Client: The target is an ABM domain-containing protein from a Gammaproteobacteria bacterium: MSEKVIEMATIKLLPGKTEQDLLQASEKFQQDFVNGLKGFISRELVHVKDNEYADIVHWQSMEDAKAVLTQEMSSDACMGFFSLMEMDKENPEAGVTHFKSLALYEAGHS

The starting nanobody, numbered sequentially along its chain, is: EVQLVESGGGVVQPGGSLRLSCVASRIDFERYNFAWYRQTPGNQRDWLATILSNGRTGYADSVKGRFTVSRDNAKNTVYLQMNSLRPEDTALYYCRDFNDNYWGQGTLVTVSS

Consultant: The structures and binding outcomes are all predictions, with no experimental measurements behind them.

Client: How does R31→T, in the binder's CDR1, change affinity for the target?

Consultant: It is predicted to raise it. R31 forms a salt bridge with the target's E86, whereas threonine rests against the target's L14. A compact side chain beside that leucine may be worth more than a flexible ion pair. This design becomes the parent, the best so far, on which the next change is made.

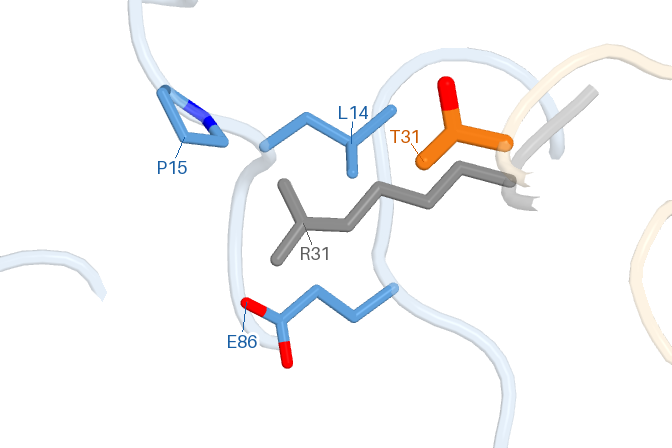
R31→T near target L14, P15 and E86, with the old side chain gray, the new one orange and target residues blue. In every panel, a dashed line is a polar contact in that particular model; the text goes by what most predictions agree on, which may be fewer bonds.

Client: Does L52→M, in CDR2, lose or gain affinity relative to the parent?

Consultant: It gains a great deal, by prediction. Leucine sits among the target's M73, M79 and M87. Methionine keeps those partners and also reaches F82, while the binder's N33 picks up contact with target M79. The longer, unbranched chain probably fits this hydrophobic patch more closely. M52 is carried forward.

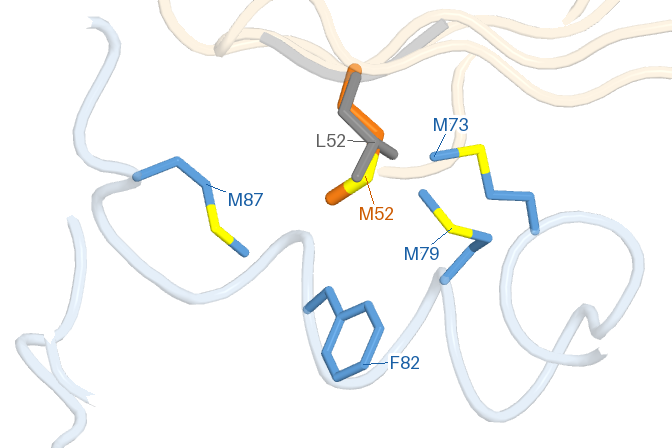
L52→M among target M73, M79, F82 and M87.

Client: Does T57→I, also in CDR2, bind less or more avidly than the parent?

Consultant: About equally, in the model. Threonine and isoleucine both just graze the target's M73, so the extra hydrophobic character seems to find little use. The parent keeps T57.

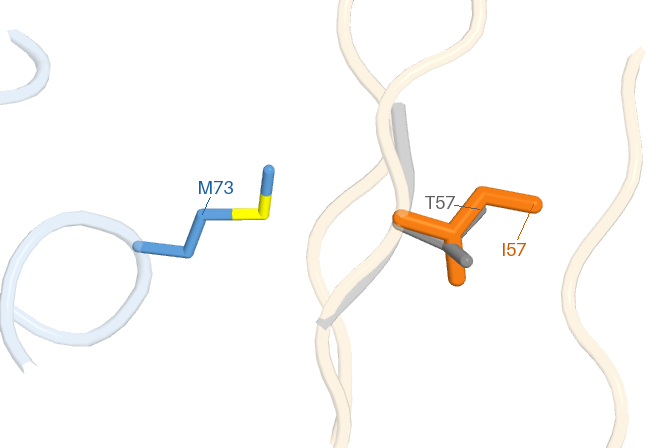
T57→I beside target M73.

Client: Would S53→H, in the same loop, disrupt binding?

Consultant: Yes, predicted binding is much weaker. Serine only brushes the target's M87 and K89. Histidine lies against target S83 and hydrogen-bonds to the M85 backbone, while binder N33 gains a hydrogen bond to the M79 backbone and binder F98 meets D76. But the binder's E30 loses its salt bridge to K89, and its N33 and W47 lose hydrogen bonds to S83 and the M73 backbone, respectively. The ring seems to fit only by shifting the interface, so S53 stays.

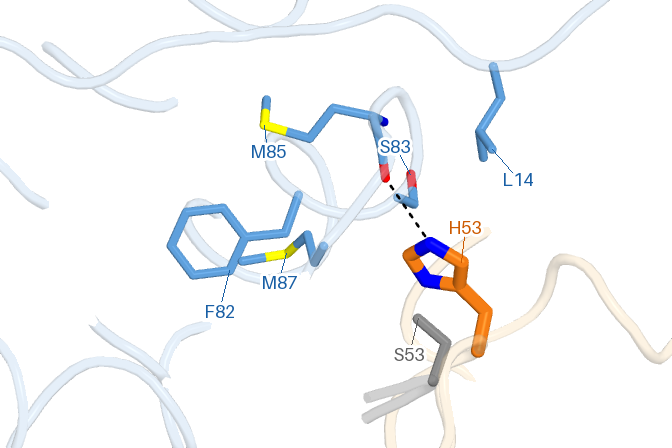
S53→H near target F82, S83, M85 and M87.

Client: What does N99→R, in CDR3, do to affinity?

Consultant: It probably lowers it. Asparagine nestles against the target's S83 and hydrogen-bonds to its backbone. Arginine gives up both interactions and brings a positive charge near the target's K17, which likely adds repulsion. The parent keeps N99.

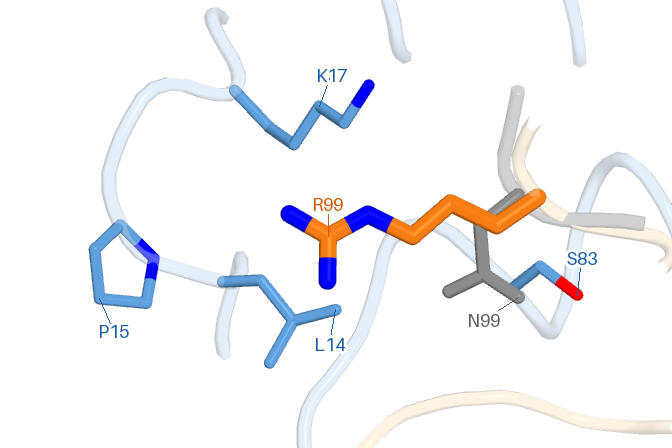
N99→R near target K17 and S83.

Client: Is N33→I, in CDR1, a loss or a gain in affinity?

Consultant: A predicted gain. Asparagine touches the target's M79 and hydrogen-bonds to S83. Isoleucine cannot make that bond, but it fits against M79, F82 and S83, and the binder's F98 gains contact with target D76. Covering the hydrophobic patch apparently outweighs the lost bond. I33 joins T31 and M52 in the parent.

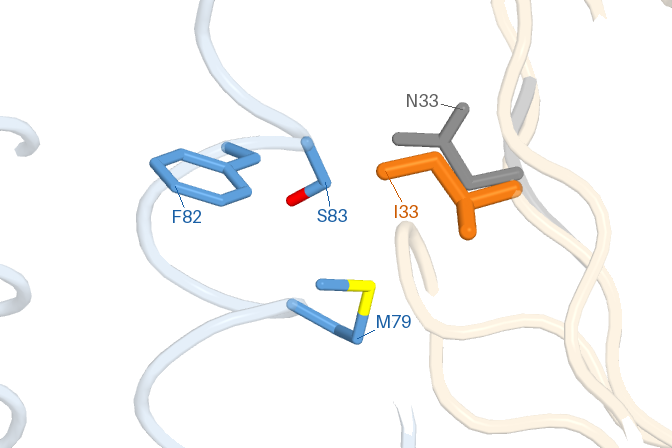
N33→I beside target M79, F82 and S83.

Client: Is binding less or more avid with D100→N, in CDR3?

Consultant: Less avid, the prediction says. Neither residue has a lasting contact with the target, so local contacts do not explain this. The binder's E30 does lose its salt bridge to target K89, which hints at an indirect effect of removing the charge. D100 stays.

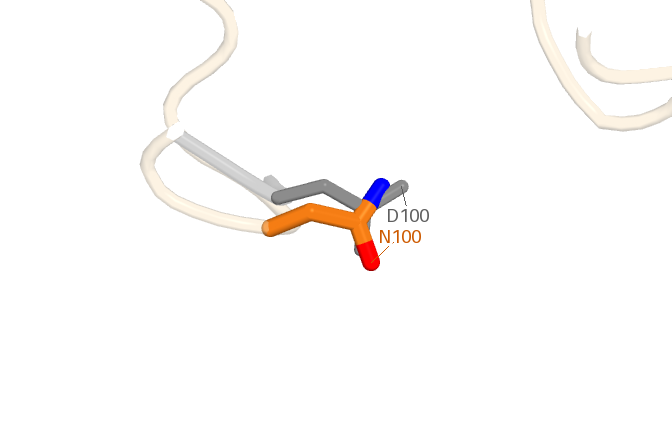
D100→N, with no target residue close enough to be drawn.

Client: Would S53→E disrupt binding?

Consultant: Yes, the modelled binding weakens. Glutamate presses against the target's M87, which serine hardly reaches, but forms no salt bridge. Like histidine, it may be too large here, and a carboxylate is a poor partner for methionine. The parent is unchanged.

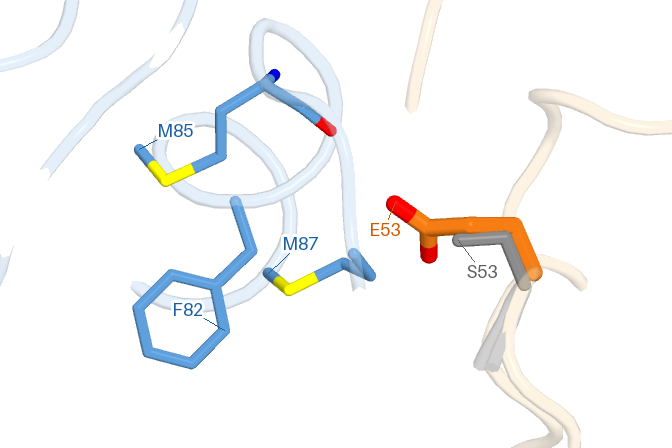
S53→E near target F82, M85 and M87.

Client: How does R56→W, in CDR2, affect affinity?

Consultant: It is expected to lower it. Arginine does two jobs, lying along the target's M73 and P92 and forming a salt bridge with E72. Tryptophan preserves the nonpolar contacts but cannot pair with the glutamate, which probably accounts for the drop. R56 stays.

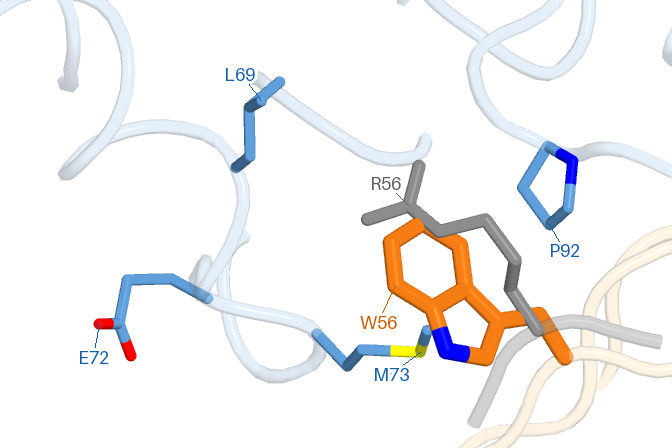
R56→W near target E72, M73 and P92.

Client: Does S53→I lose or gain affinity against the parent?

Consultant: It loses predicted affinity. Isoleucine makes firmer contact than serine with the target's M87, a reasonable chemical match, yet that does not help. With histidine and glutamate also unfavorable, size looks like the shared problem. Serine remains.

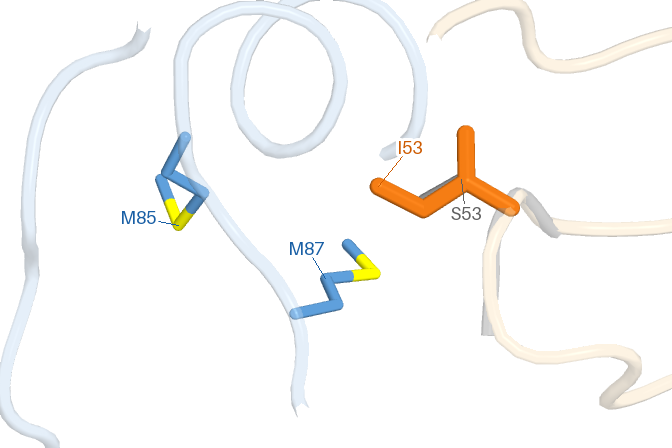
S53→I beside target M85 and M87.

Client: Does the I33→V design bind less or more avidly?

Consultant: Less avidly, as computed. Valine is just one carbon smaller, but of isoleucine's target partners, M79, F82 and S83, it keeps only S83. That carbon appears necessary to reach the hydrophobic pair, so the parent keeps I33.

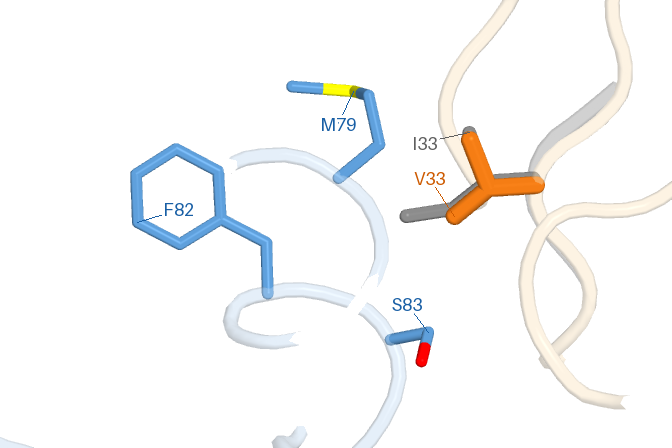
I33→V beside target M79, F82 and S83.

Client: Would I33→T disrupt binding?

Consultant: Yes, severely, according to the prediction. Threonine merely skims the target's M79 and lets go of F82 and S83, while the binder's T50 also loses contact with M79. It is as short as valine and more polar, which plausibly explains the larger penalty. I33 stays.

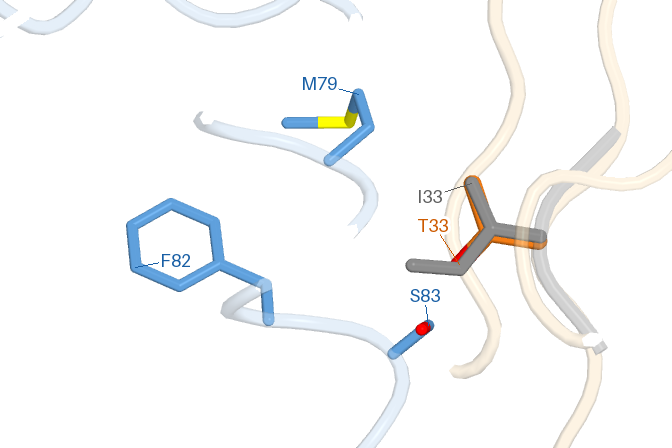
I33→T beside target M79, F82 and S83.

Client: How does S53→Y change affinity?

Consultant: It lowers predicted affinity sharply. Tyrosine goes beyond serine's light touch, leaning on the target's M87 and hydrogen-bonding to the M85 backbone. Meanwhile, the binder's N99 loses its bond to the backbone of target S83. As with histidine, a ring here seems to make its own contacts at the expense of others. The parent keeps serine.

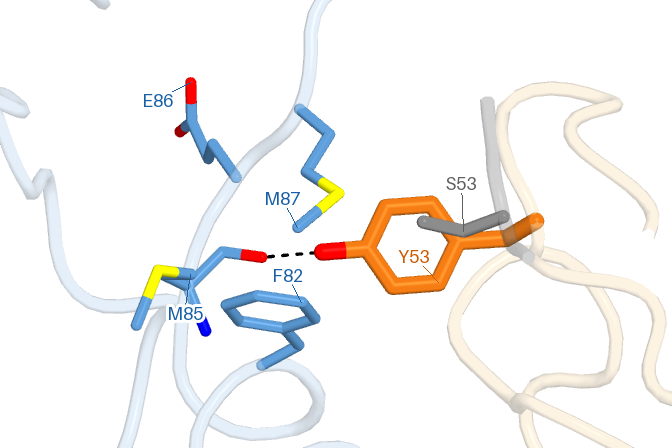
S53→Y near target M85, E86 and M87.

Client: Does F98→I, in CDR3, lose or gain affinity?

Consultant: It loses heavily in the model. Phenylalanine spans the target's D76 and M79. Isoleucine touches only M79, and the binder's I33 loses its own contact with that methionine. The broad ring probably both covers the target helix and supports the surrounding packing, so F98 stays.

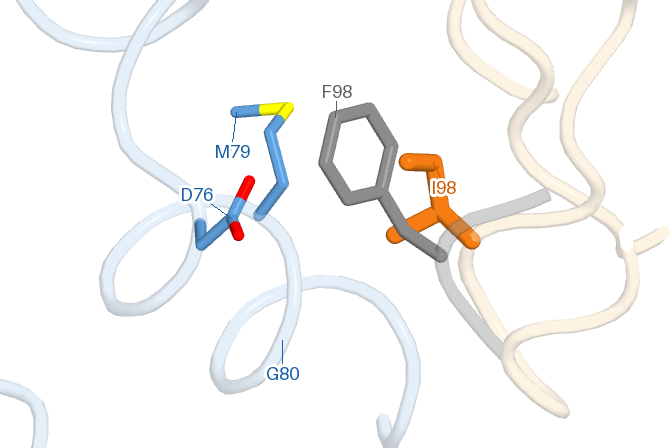
F98→I near target D76, M79 and G80.

Client: Does N99→S bind less or more avidly than the parent?

Consultant: The prediction is less avidly. Serine is polar too, but it scarcely reaches the target's S83 and lacks asparagine's hydrogen bond to that backbone. Arginine also loses the bond, suggesting that the amide's length and geometry matter. N99 remains.

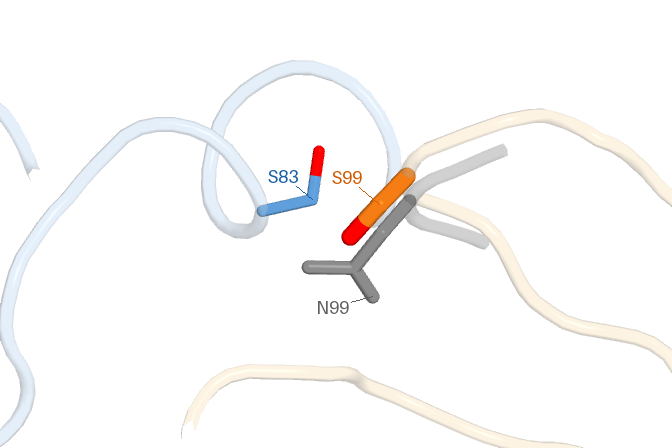
N99→S beside target S83.

Client: Would T57→Y disrupt binding?

Consultant: No, predicted binding looks undisturbed. Even this large ring has only the glancing contact with target M73 that threonine has. Together with the isoleucine result, that suggests a tolerant position at the edge of the interface. The parent keeps T57.

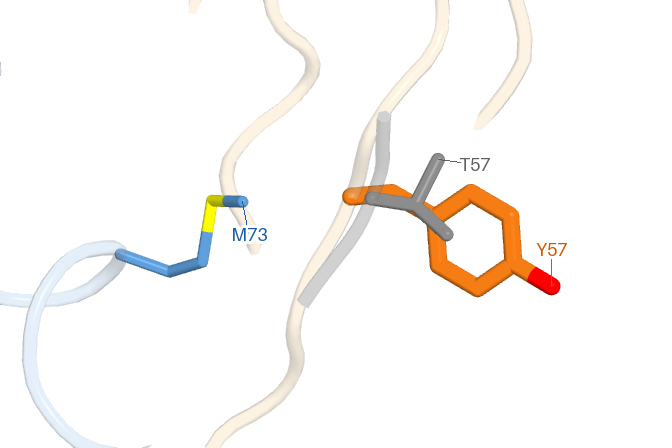
T57→Y beside target M73.

Client: What does I33→W do to affinity?

Consultant: It probably lowers it greatly. Isoleucine fits against the target's M79, F82 and S83, whereas the tryptophan design has no reliable modelled arrangement with the target, so its contacts cannot be read. A likely explanation is that the indole overfills a space that valine and threonine underfill. I33 stays.

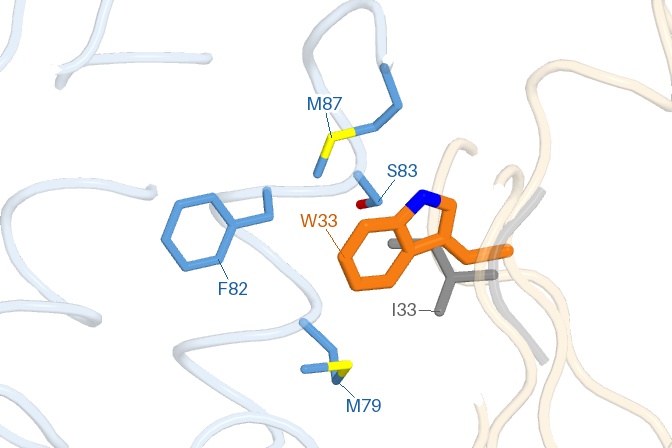
I33→W near target M79, F82, S83 and M87.

Client: Is affinity lost or gained with G58→L, in CDR2?

Consultant: Much is lost, by prediction. Leucine makes real contact with the target's M73, which glycine only approaches. However, the binder's W47 loses its hydrogen bond to the M73 backbone, and its T50 loses contact with M79. The added side chain may hold the target helix away, so G58 stays.

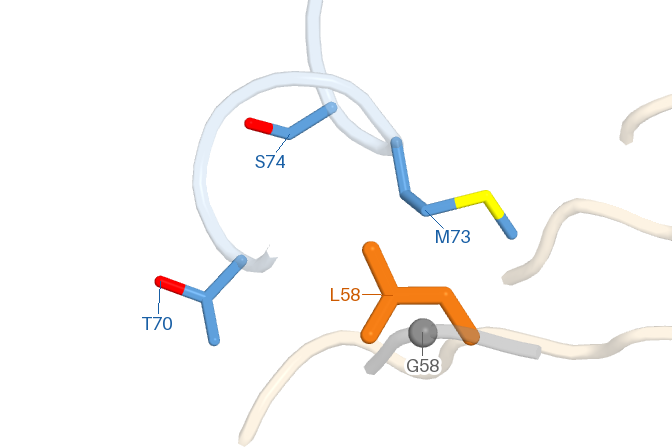
G58→L near target T70, M73 and S74.

Client: Does R96→E, in CDR3, bind less or more avidly?

Consultant: Far less avidly, in the prediction. Arginine forms a salt bridge with the target's D76. With glutamate, the binder cannot be placed on the target with confidence, so the explanation is an inference: reversing the charge removes an attraction and would set two carboxylates side by side. R96 stays.

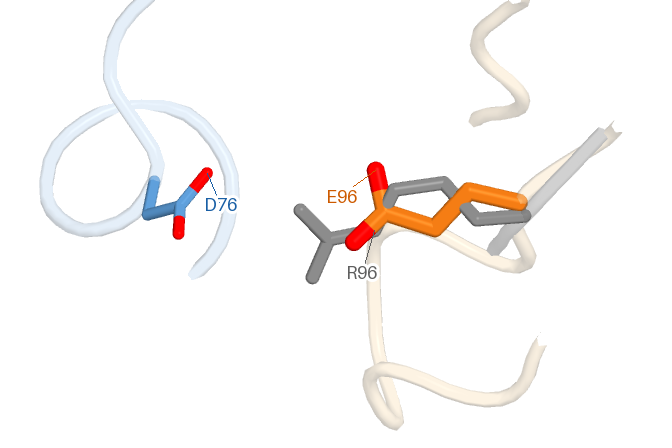
R96→E near target D76, with the variant laid onto the parent's pose.

Client: Which design is best overall?

Consultant: The one combining R31→T, L52→M and N33→I. It is predicted to bind far better than the starting nanobody, and its interface is modelled with confidence. Its sequence is: EVQLVESGGGVVQPGGSLRLSCVASRIDFETYIFAWYRQTPGNQRDWLATIMSNGRTGYADSVKGRFTVSRDNAKNTVYLQMNSLRPEDTALYYCRDFNDNYWGQGTLVTVSS

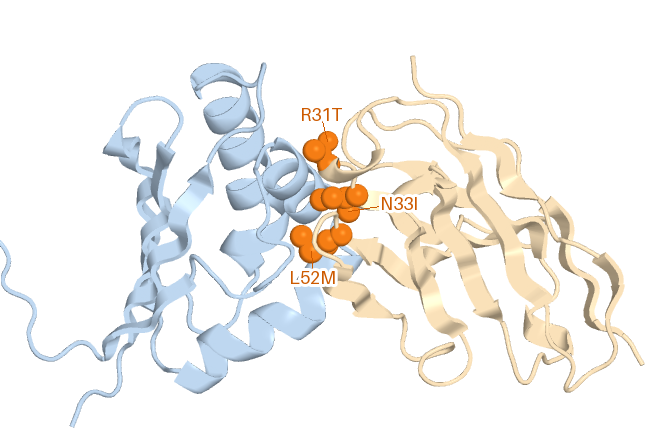
The whole final complex, with the target pale blue, the binder pale orange and the side chains that differ from the start as orange spheres.

Client: What does this target want from a binder?

Consultant: The predictions favor well-fitted hydrophobic side chains over the target's M73, M79, F82 and M87. On the binder, that means a flexible methionine at 52, an isoleucine at 33 and an aromatic ring at 98, with threonine at 31 meeting target L14.

Around that core, they favor specific polar partners: binder R96 for target D76, R56 for E72, and N99 for the S83 backbone. The binder's E30 pairs with K89, its W47 and T50 hydrogen-bond to the M73 backbone, and its N54 lies against M87 and K89, although those four positions are not themselves varied here.

The predictions argue against enlarging the binder's S53 or G58, where new contacts come with a worse overall result, and against smaller or much bulkier residues at 33. They also disfavor removing the charges at 56 and 100, reversing the one at 96, or placing a positive charge at 99, near target K17. Position 57 tolerates both substitutions tried. Elsewhere, added contact appears to pay only when it leaves the surrounding interface in place.